Fitting an antibody to a sulfur carrier/thiazole synthase protein

This site poses a problem of mixed chemistry: its helices and loops put aromatic and aliphatic side chains among acids and bases. A binder has to cover the greasy parts without stripping water from charges it cannot pair. The target is the bifunctional sulfur carrier protein/thiazole synthase protein of Salinivirga cyanobacteriivorans, possibly just one domain of it, and the binder is an antibody Fv. All structures and binding effects here are computed, not measured.

Target: MIVNIKNITIFAEGKIKGANLKKTRRFTMKLQINHKEEQFEQNELTLYKLLEIKDLTFKRLLIRVNGKVINENEIGDTKLKDGDQLDIVRIISGG

Starting Fv: VH: QVQLQQSGAELVKPGASVKLSCKASGYSFTSKGFYWVKQRPGQGLEWIGEINIEDGNTNFNEKFKSKATLTVDKSSSTAYMQLSSLTSEDSAVYYCTRGRSATYWGQGTLVTVSA VL: DIQMTQSPASLSVSVGETVTITCRASENVGFGLAWYQQKQGKSPQLLVYAISTLADGVPSRFSGSGSGTQYSLKINSLQSEDFGSYYCQHNSEIPLTFGGGTKLEIK

A model of the two together, with the target as the first chain:
Amino acid sequence: MIVNIKNITIFAEGKIKGANLKKTRRFTMKLQINHKEEQFEQNELTLYKLLEIKDLTFKRLLIRVNGKVINENEIGDTKLKDGDQLDIVRIISGG
Amino acid sequence: QVQLQQSGAELVKPGASVKLSCKASGYSFTSKGFYWVKQRPGQGLEWIGEINIEDGNTNFNEKFKSKATLTVDKSSSTAYMQLSSLTSEDSAVYYCTRGRSATYWGQGTLVTVSA
Amino acid sequence: DIQMTQSPASLSVSVGETVTITCRASENVGFGLAWYQQKQGKSPQLLVYAISTLADGVPSRFSGSGSGTQYSLKINSLQSEDFGSYYCQHNSEIPLTFGGGTKLEIK
């Protein structure tokens, strides 16, 4: 049997693959974003960094964190905690 | 910490092409884009365009769309910019950057176009 | 394209003075506003991003502010190492654009 593991989570399904077995992914933060759970490897995360990870820095956004609207000048300094609930909505400019 | 090492200075004739490189090394935040910036002597900064290292998708300032070609080699974390049909207007320092806020800048590559 | 109009174009000031550089965008740029410092012969360096957040290692005498179309970079108690050129930039849509720059000279 060839032990070849690409992803340890696949290991429980009896499938062993991997040319490059390194580290098990570790998630240190869970957020509820638009009613869906997402997990992140960062142990510290600001709202701006989250937006950068999700490729949303080029967007006009309405953002709430735990029900509170976050103004644009607060985005860089808003720190997120495990379990935070975010609503992130793109503002579409139209007539 | 990310470091961006750019290729060396170029002295080229009008009409030629040049290919510049930008190699990223060190710990990288999750930014996927390389951005390129032009600065003519004594002048301000102009954004040329970006390329996503993961899928190769590009976005350009329309001014540079026919001038610059962007490519990446994901395995070496290296971005390339080819400048074609060079004129004296292309004489400048060209910077690569990485991060949405351009957190990391290369040292710049001087291109001099001279007959 | 969003035009970034930066003023003043140059400024001659003494160490210890307070300086304000302004940047007007031709339309709302949201939170995608940054400031860079470039010393002669060197690459630009990020000072401020997301309007008001200082980049790592930037002294607290620098501050950014603004919203909508009007933004400012303030330098309190100017130091001799602060002279150089300053640029604002938006990253709210393609293409990204820079202000024309402000050259800060010691009088």

Numbering runs sequentially along each chain. Antibody residues are marked heavy or light, and all others belong to the target. Initially, light F31 lies against Y48, L51, T57, L61, E72 and I75, while light Y49 and light A50 also meet Y48. Light S52 hydrogen-bonds to the N73 backbone and light T53 to D77, and heavy R100 pairs with D55. Each round is compared with the baseline, the best design so far.

Round 1. Light S52->R makes predicted binding stronger. In CDR-L2, the arginine keeps serine's hydrogen bond to the N73 backbone, lies along N73 and E74, and reaches D77 for a salt bridge. A long cation seems to suit this acidic stretch, even though heavy R100 loses its pairing with D55 in this model. The mutation enters the baseline.

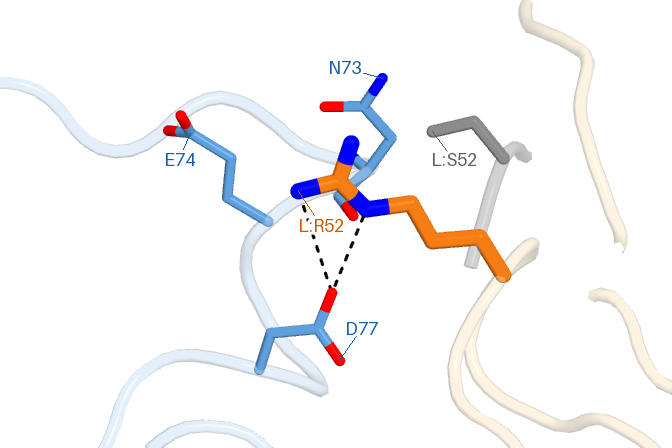
Light S52->R beside target N73, E74 and D77, with the old side chain gray, the new one orange and target residues blue. Dashes in these pictures mark polar contacts in a single prediction; the text counts only contacts that most of the models share.

Round 2. With heavy G26->S + light A50->T, predicted binding is weaker. The CDR-H1 glycine has no steady target contact, whereas the CDR-L2 alanine sits against Y48. A branched threonine might crowd that ring, but the variant cannot be placed reliably, so either mutation could be responsible.

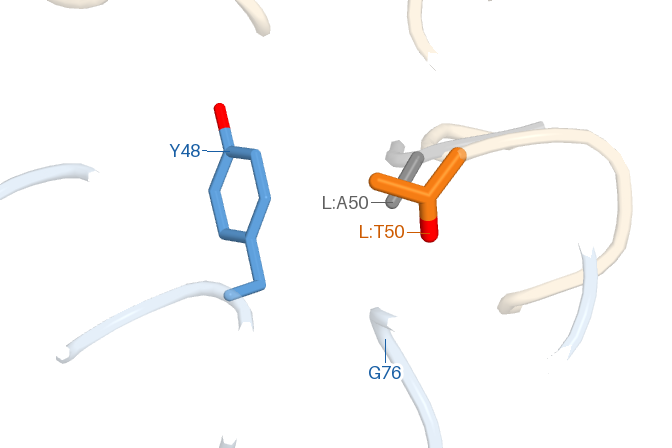
Light A50->T with target Y48 and G76.

Round 3. Light R52->Y + light N91->E gives much weaker predicted binding. Tyrosine cannot replace the salt bridge to D77, and glutamate puts a charge where the CDR-L3 asparagine touches F58. Both are plausible costs, though the modelled complex is too uncertain to distinguish them.

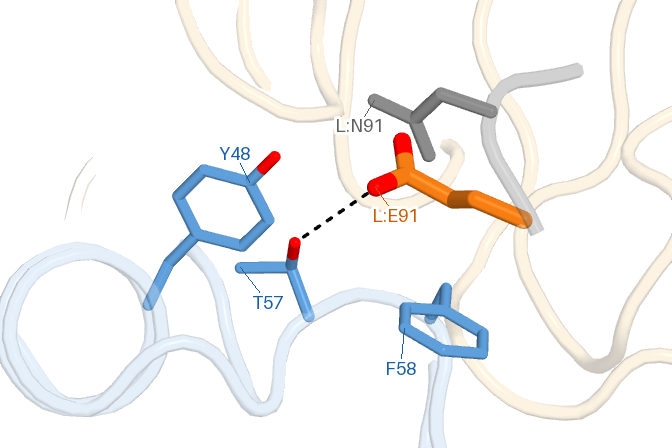
Light N91->E with target Y48, T57 and F58.

Round 4. Predicted binding is weaker for light G30->P. The CDR-L1 glycine only grazes R60 and E72; proline rests on E72, and the antibody shifts. Heavy S101 and light N91 gain hydrogen bonds to E52 and Y48 respectively, but light I51 loses its packing on N73, and light R52 its packing on N73 and E74. Proline's constrained backbone may be pulling the neighboring loop out of register.

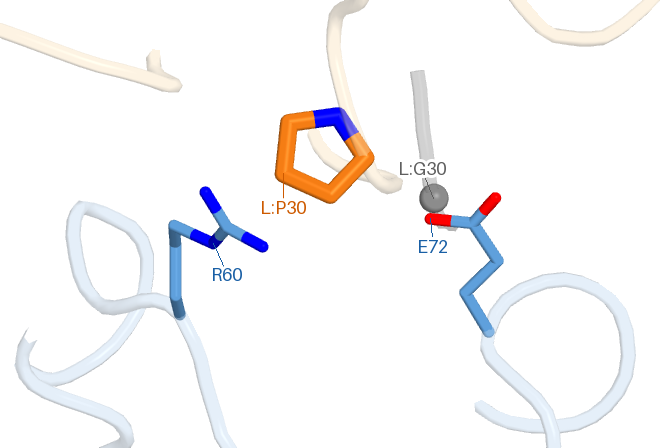
Light G30->P with target R60 and E72.

Round 5. Heavy S101->K + light I51->V leaves predicted binding about the same. In CDR-H3, lysine turns glancing contacts into packing on Y48 and a salt bridge with E52. In CDR-L2, the shorter valine keeps N73 but gives up E72, and light T53 loses a hydrogen bond to D77. Gains and losses may cancel, and neither mutation is kept.

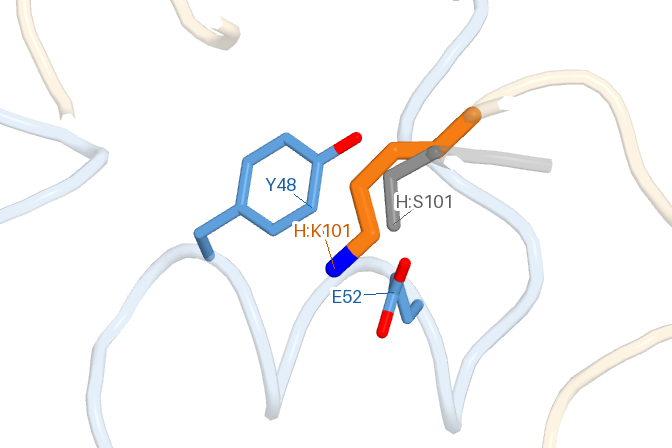
Heavy S101->K with target Y48 and E52.

Round 6. Heavy T103->E + light N91->F produces much stronger predicted binding. The CDR-H3 threonine has no steady partner, while glutamate forms a salt bridge with K49. Light position 91 trades asparagine's contact with F58 for phenylalanine against Y48, a natural pairing of aromatic rings. Heavy T30 also gains a hydrogen bond to E52. This round cannot divide the credit, and both mutations join the baseline.

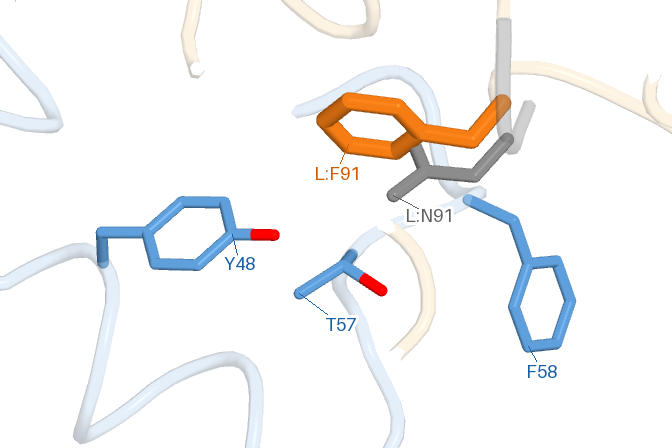
Light N91->F with target Y48, T57 and F58.

Round 7. Heavy S101->Y sends predicted binding the other way, to much weaker. In the current baseline, serine hydrogen-bonds to Y48; tyrosine merely packs against it, and added contact between light R52 and D77 does not compensate. Losing the hydrogen bond may matter, as may fitting another ring around Y48. Lysine packed here without a net penalty, though in an earlier background and with a second mutation.

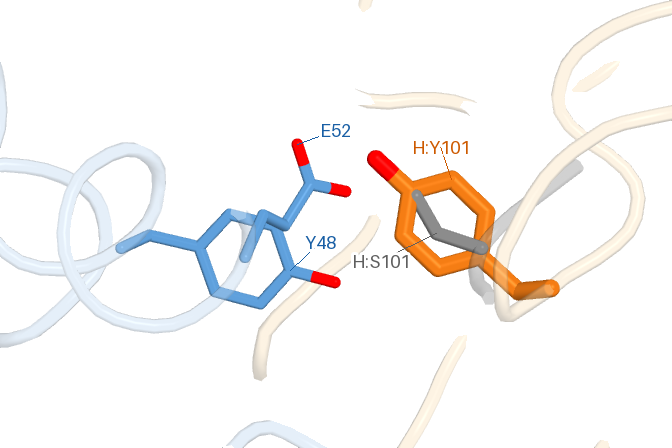
Heavy S101->Y with target Y48 and E52.

Round 8. For light G30->F + light E93->Q, predicted binding is essentially unchanged. Phenylalanine covers R60 and E72, which glycine hardly reaches, and light I51 gains contact with E72. The CDR-L3 glutamine only brushes F58, where glutamate has no steady contact. The extra packing brings no clear return, so the baseline stands.

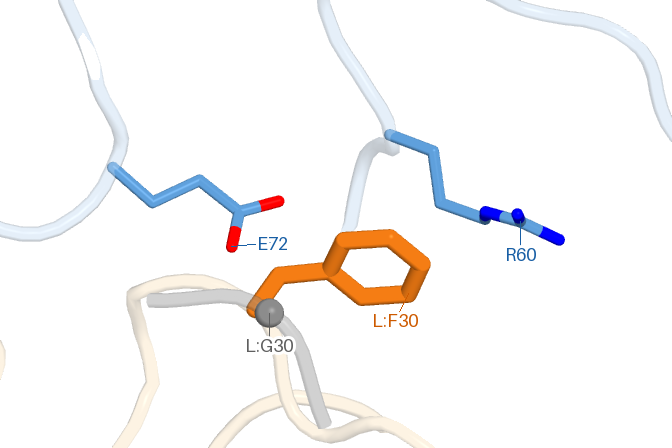
Light G30->F with target R60 and E72.

Round 9. Heavy G33->Y + light G30->F yields stronger predicted binding. Glycine in CDR-H1 offers the target nothing steady, but tyrosine both packs on D55 and hydrogen-bonds to it, a good match for a carboxylate. The phenylalanine again covers R60 and E72, and light I51 again meets E72. Round 8 points toward the tyrosine as the useful addition, but neither mutation is tested alone. Both are carried forward.

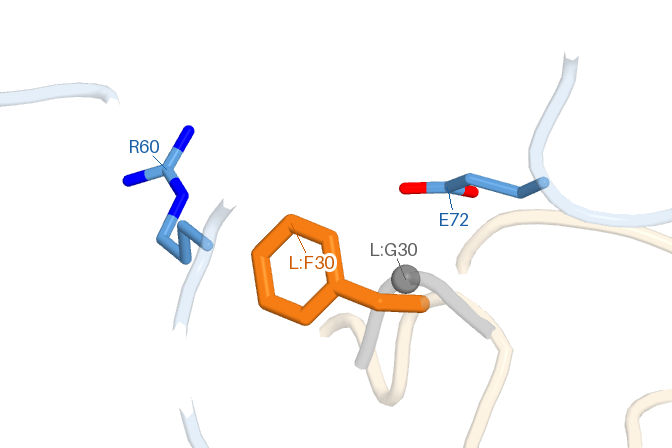
Light G30->F alongside target R60 and E72.

Round 10. After light F31->D + light T53->R, predicted binding is far weaker. Aspartate replaces the ring that spans Y48, L51, T57, E72 and I75, putting an acid by a largely nonpolar patch and near E72. Arginine replaces a threonine that fits against G76 and hydrogen-bonds to the backbone and side chain of D77. No dependable binding arrangement emerges, and either loss could explain that.

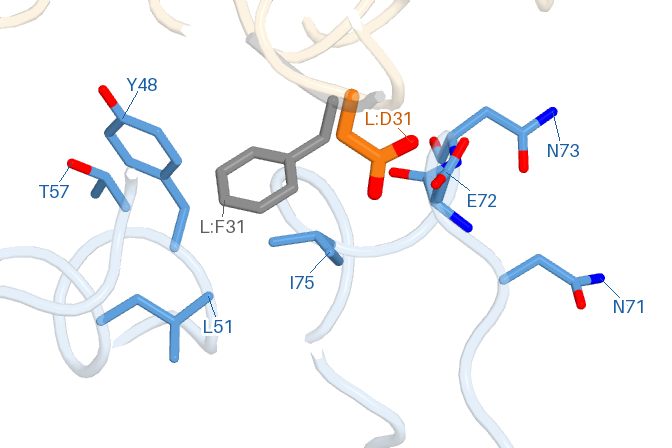
Light F31->D, with the variant overlaid on the earlier pose, among target Y48, L51, T57, N71, E72, N73 and I75.

Round 11. Heavy R100->Y + heavy S101->A makes predicted binding much weaker. In this baseline the arginine again pairs with D55 and also lies against F58; tyrosine exchanges both for contact with T57. Alanine lacks serine's hydroxyl, although its backbone hydrogen-bonds to Y48. Heavy Y33 also stops packing on D55, so disruption around that acid is a likely, though unisolated, cause.

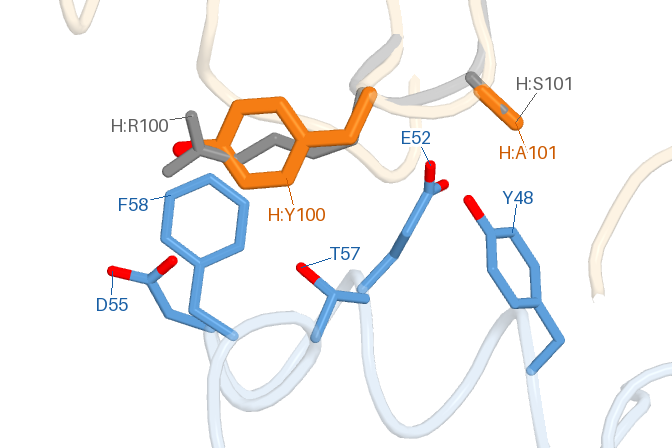
Heavy R100->Y + heavy S101->A with target Y48, E52, D55, T57 and F58.

Round 12. Predicted binding becomes weaker with heavy E103->T + light F91->N, which reverses round 6. Threonine only skims K49, so the salt bridge goes. Asparagine makes marginal contact with Y48, T57 and F58 in place of the ring's packing on Y48, and heavy S101 loses its hydrogen bond to Y48. The pair evidently still contributes.

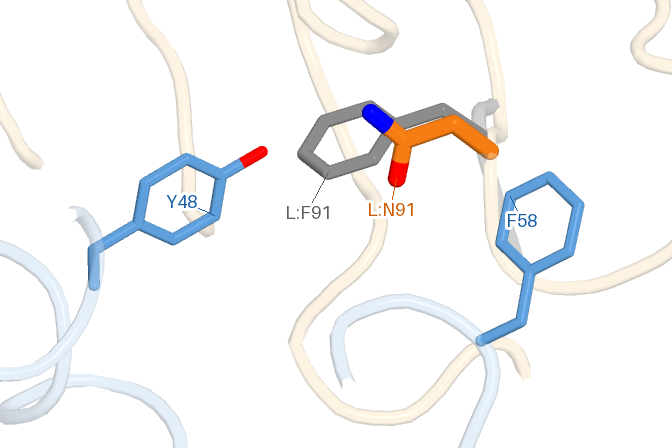
Light F91->N with target Y48 and F58.

Round 13. Light F91->L alone gives weaker predicted binding. Leucine settles against F58 instead of Y48, while light F31 picks up L61. Hydrophobicity alone is apparently insufficient: the position seems to need the reach and flat face of phenylalanine to engage Y48.

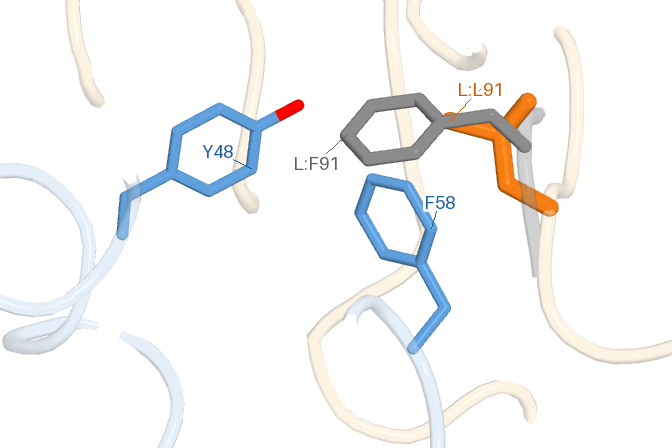
Light F91->L with target Y48 and F58.

Round 14. Heavy E103->G makes little difference to predicted binding. Glycine gives up the salt bridge with K49, but also removes a negative charge close to E52, so attraction and repulsion may roughly balance. Together with round 13, this suggests that light F91 supplies most of the gain in round 6. The baseline keeps its glutamate.

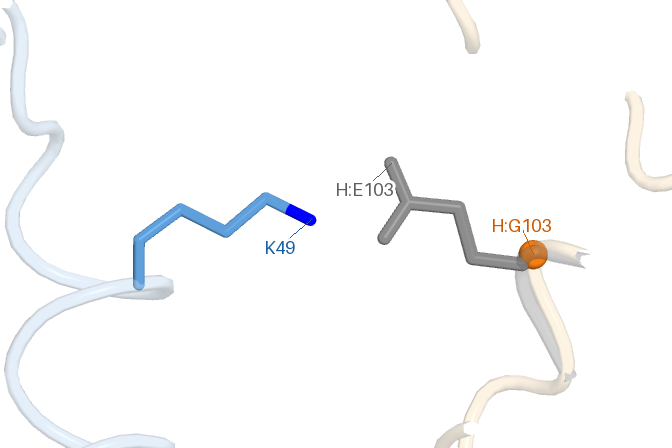
Heavy E103->G with target K49.

Round 15. With heavy S31->K + light R52->L, predicted binding comes out weaker. The CDR-H1 serine hardly meets E52; lysine forms a salt bridge there but approaches the like-charged K49. Leucine still touches N73 yet loses the backbone hydrogen bond and the D77 salt bridge. Some new packing nearby does not make up the difference. The result fits round 1's preference for arginine, though the lysine may share the cost.

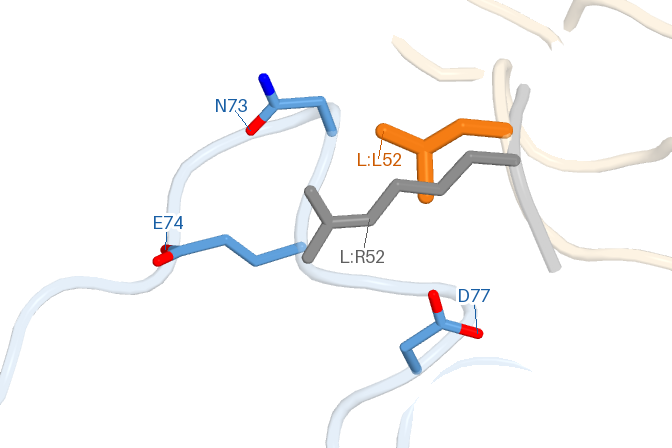
Light R52->L with target N73, E74 and D77.

Round 16. Heavy Y33->N + light I51->R results in far weaker predicted binding. Asparagine is probably too short to hold D55, which it scarcely reaches. Arginine adds a hydrogen bond to N73 but loses isoleucine's contact with E72, and light F31 comes away from L51 and E72. Both chains lose contacts, so neither mutation can be singled out.

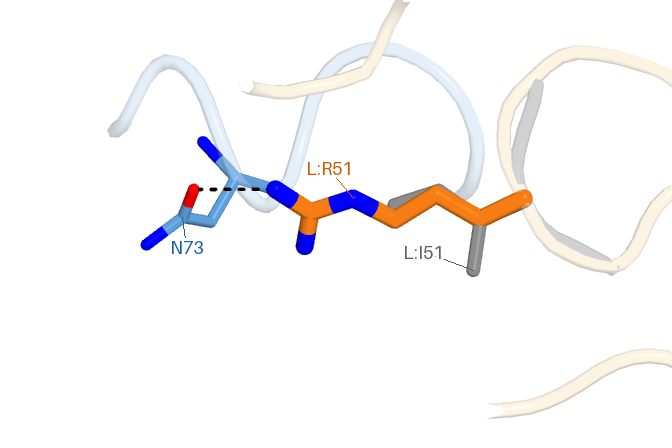
Light I51->R near target N73, with the old binder overlaid on the new pose.

The best design is the round 9 baseline, carrying heavy G33->Y + heavy T103->E + light G30->F + light S52->R + light N91->F. Its modelled interface is confident, and its predicted binding is much stronger than at the start.

Final Fv: VH: QVQLQQSGAELVKPGASVKLSCKASGYSFTSKYFYWVKQRPGQGLEWIGEINIEDGNTNFNEKFKSKATLTVDKSSSTAYMQLSSLTSEDSAVYYCTRGRSAEYWGQGTLVTVSA VL: DIQMTQSPASLSVSVGETVTITCRASENVFFGLAWYQQKQGKSPQLLVYAIRTLADGVPSRFSGSGSGTQYSLKINSLQSEDFGSYYCQHFSEIPLTFGGGTKLEIK

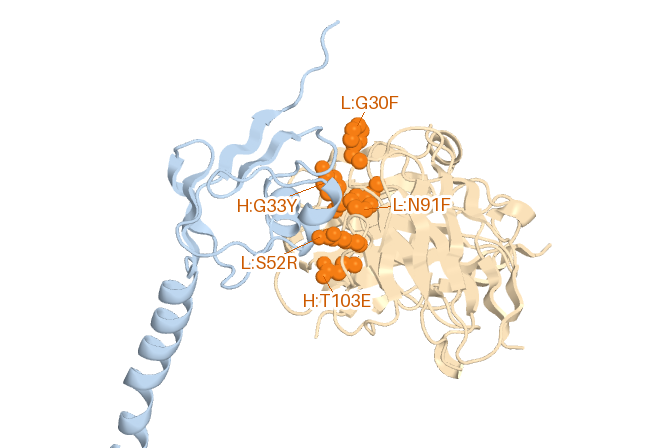
The final complex, with the target pale blue, the binder pale orange and side chains that differ from the start as orange spheres.

The predictions favor aromatic cover around Y48, from light F31 and light F91, supported by light Y49 and a small light A50. Beside them, heavy position 101 does well with a small hydrogen-bonding serine. Along the E72 to D77 helix, they favor nonpolar light I51, a long cation at light 52 and a compact hydroxyl at light 53. D55 is best served by heavy R100 together with heavy Y33, while light I94 and light L96 cover F58 and heavy T30 engages E52 and I53. The evidence is firmest for light R52, light F91 and heavy S101, each tested alone; heavy E103 looks dispensable, and the value of light F30 is unresolved.

The predictions argue against proline at light 30, tyrosine at heavy 101, leucine at light 91 and, less directly, acids in place of the aromatic contacts. They also give little reason to chase salt bridges at K49 or E52, where attracting one charge can mean approaching its opposite neighbor.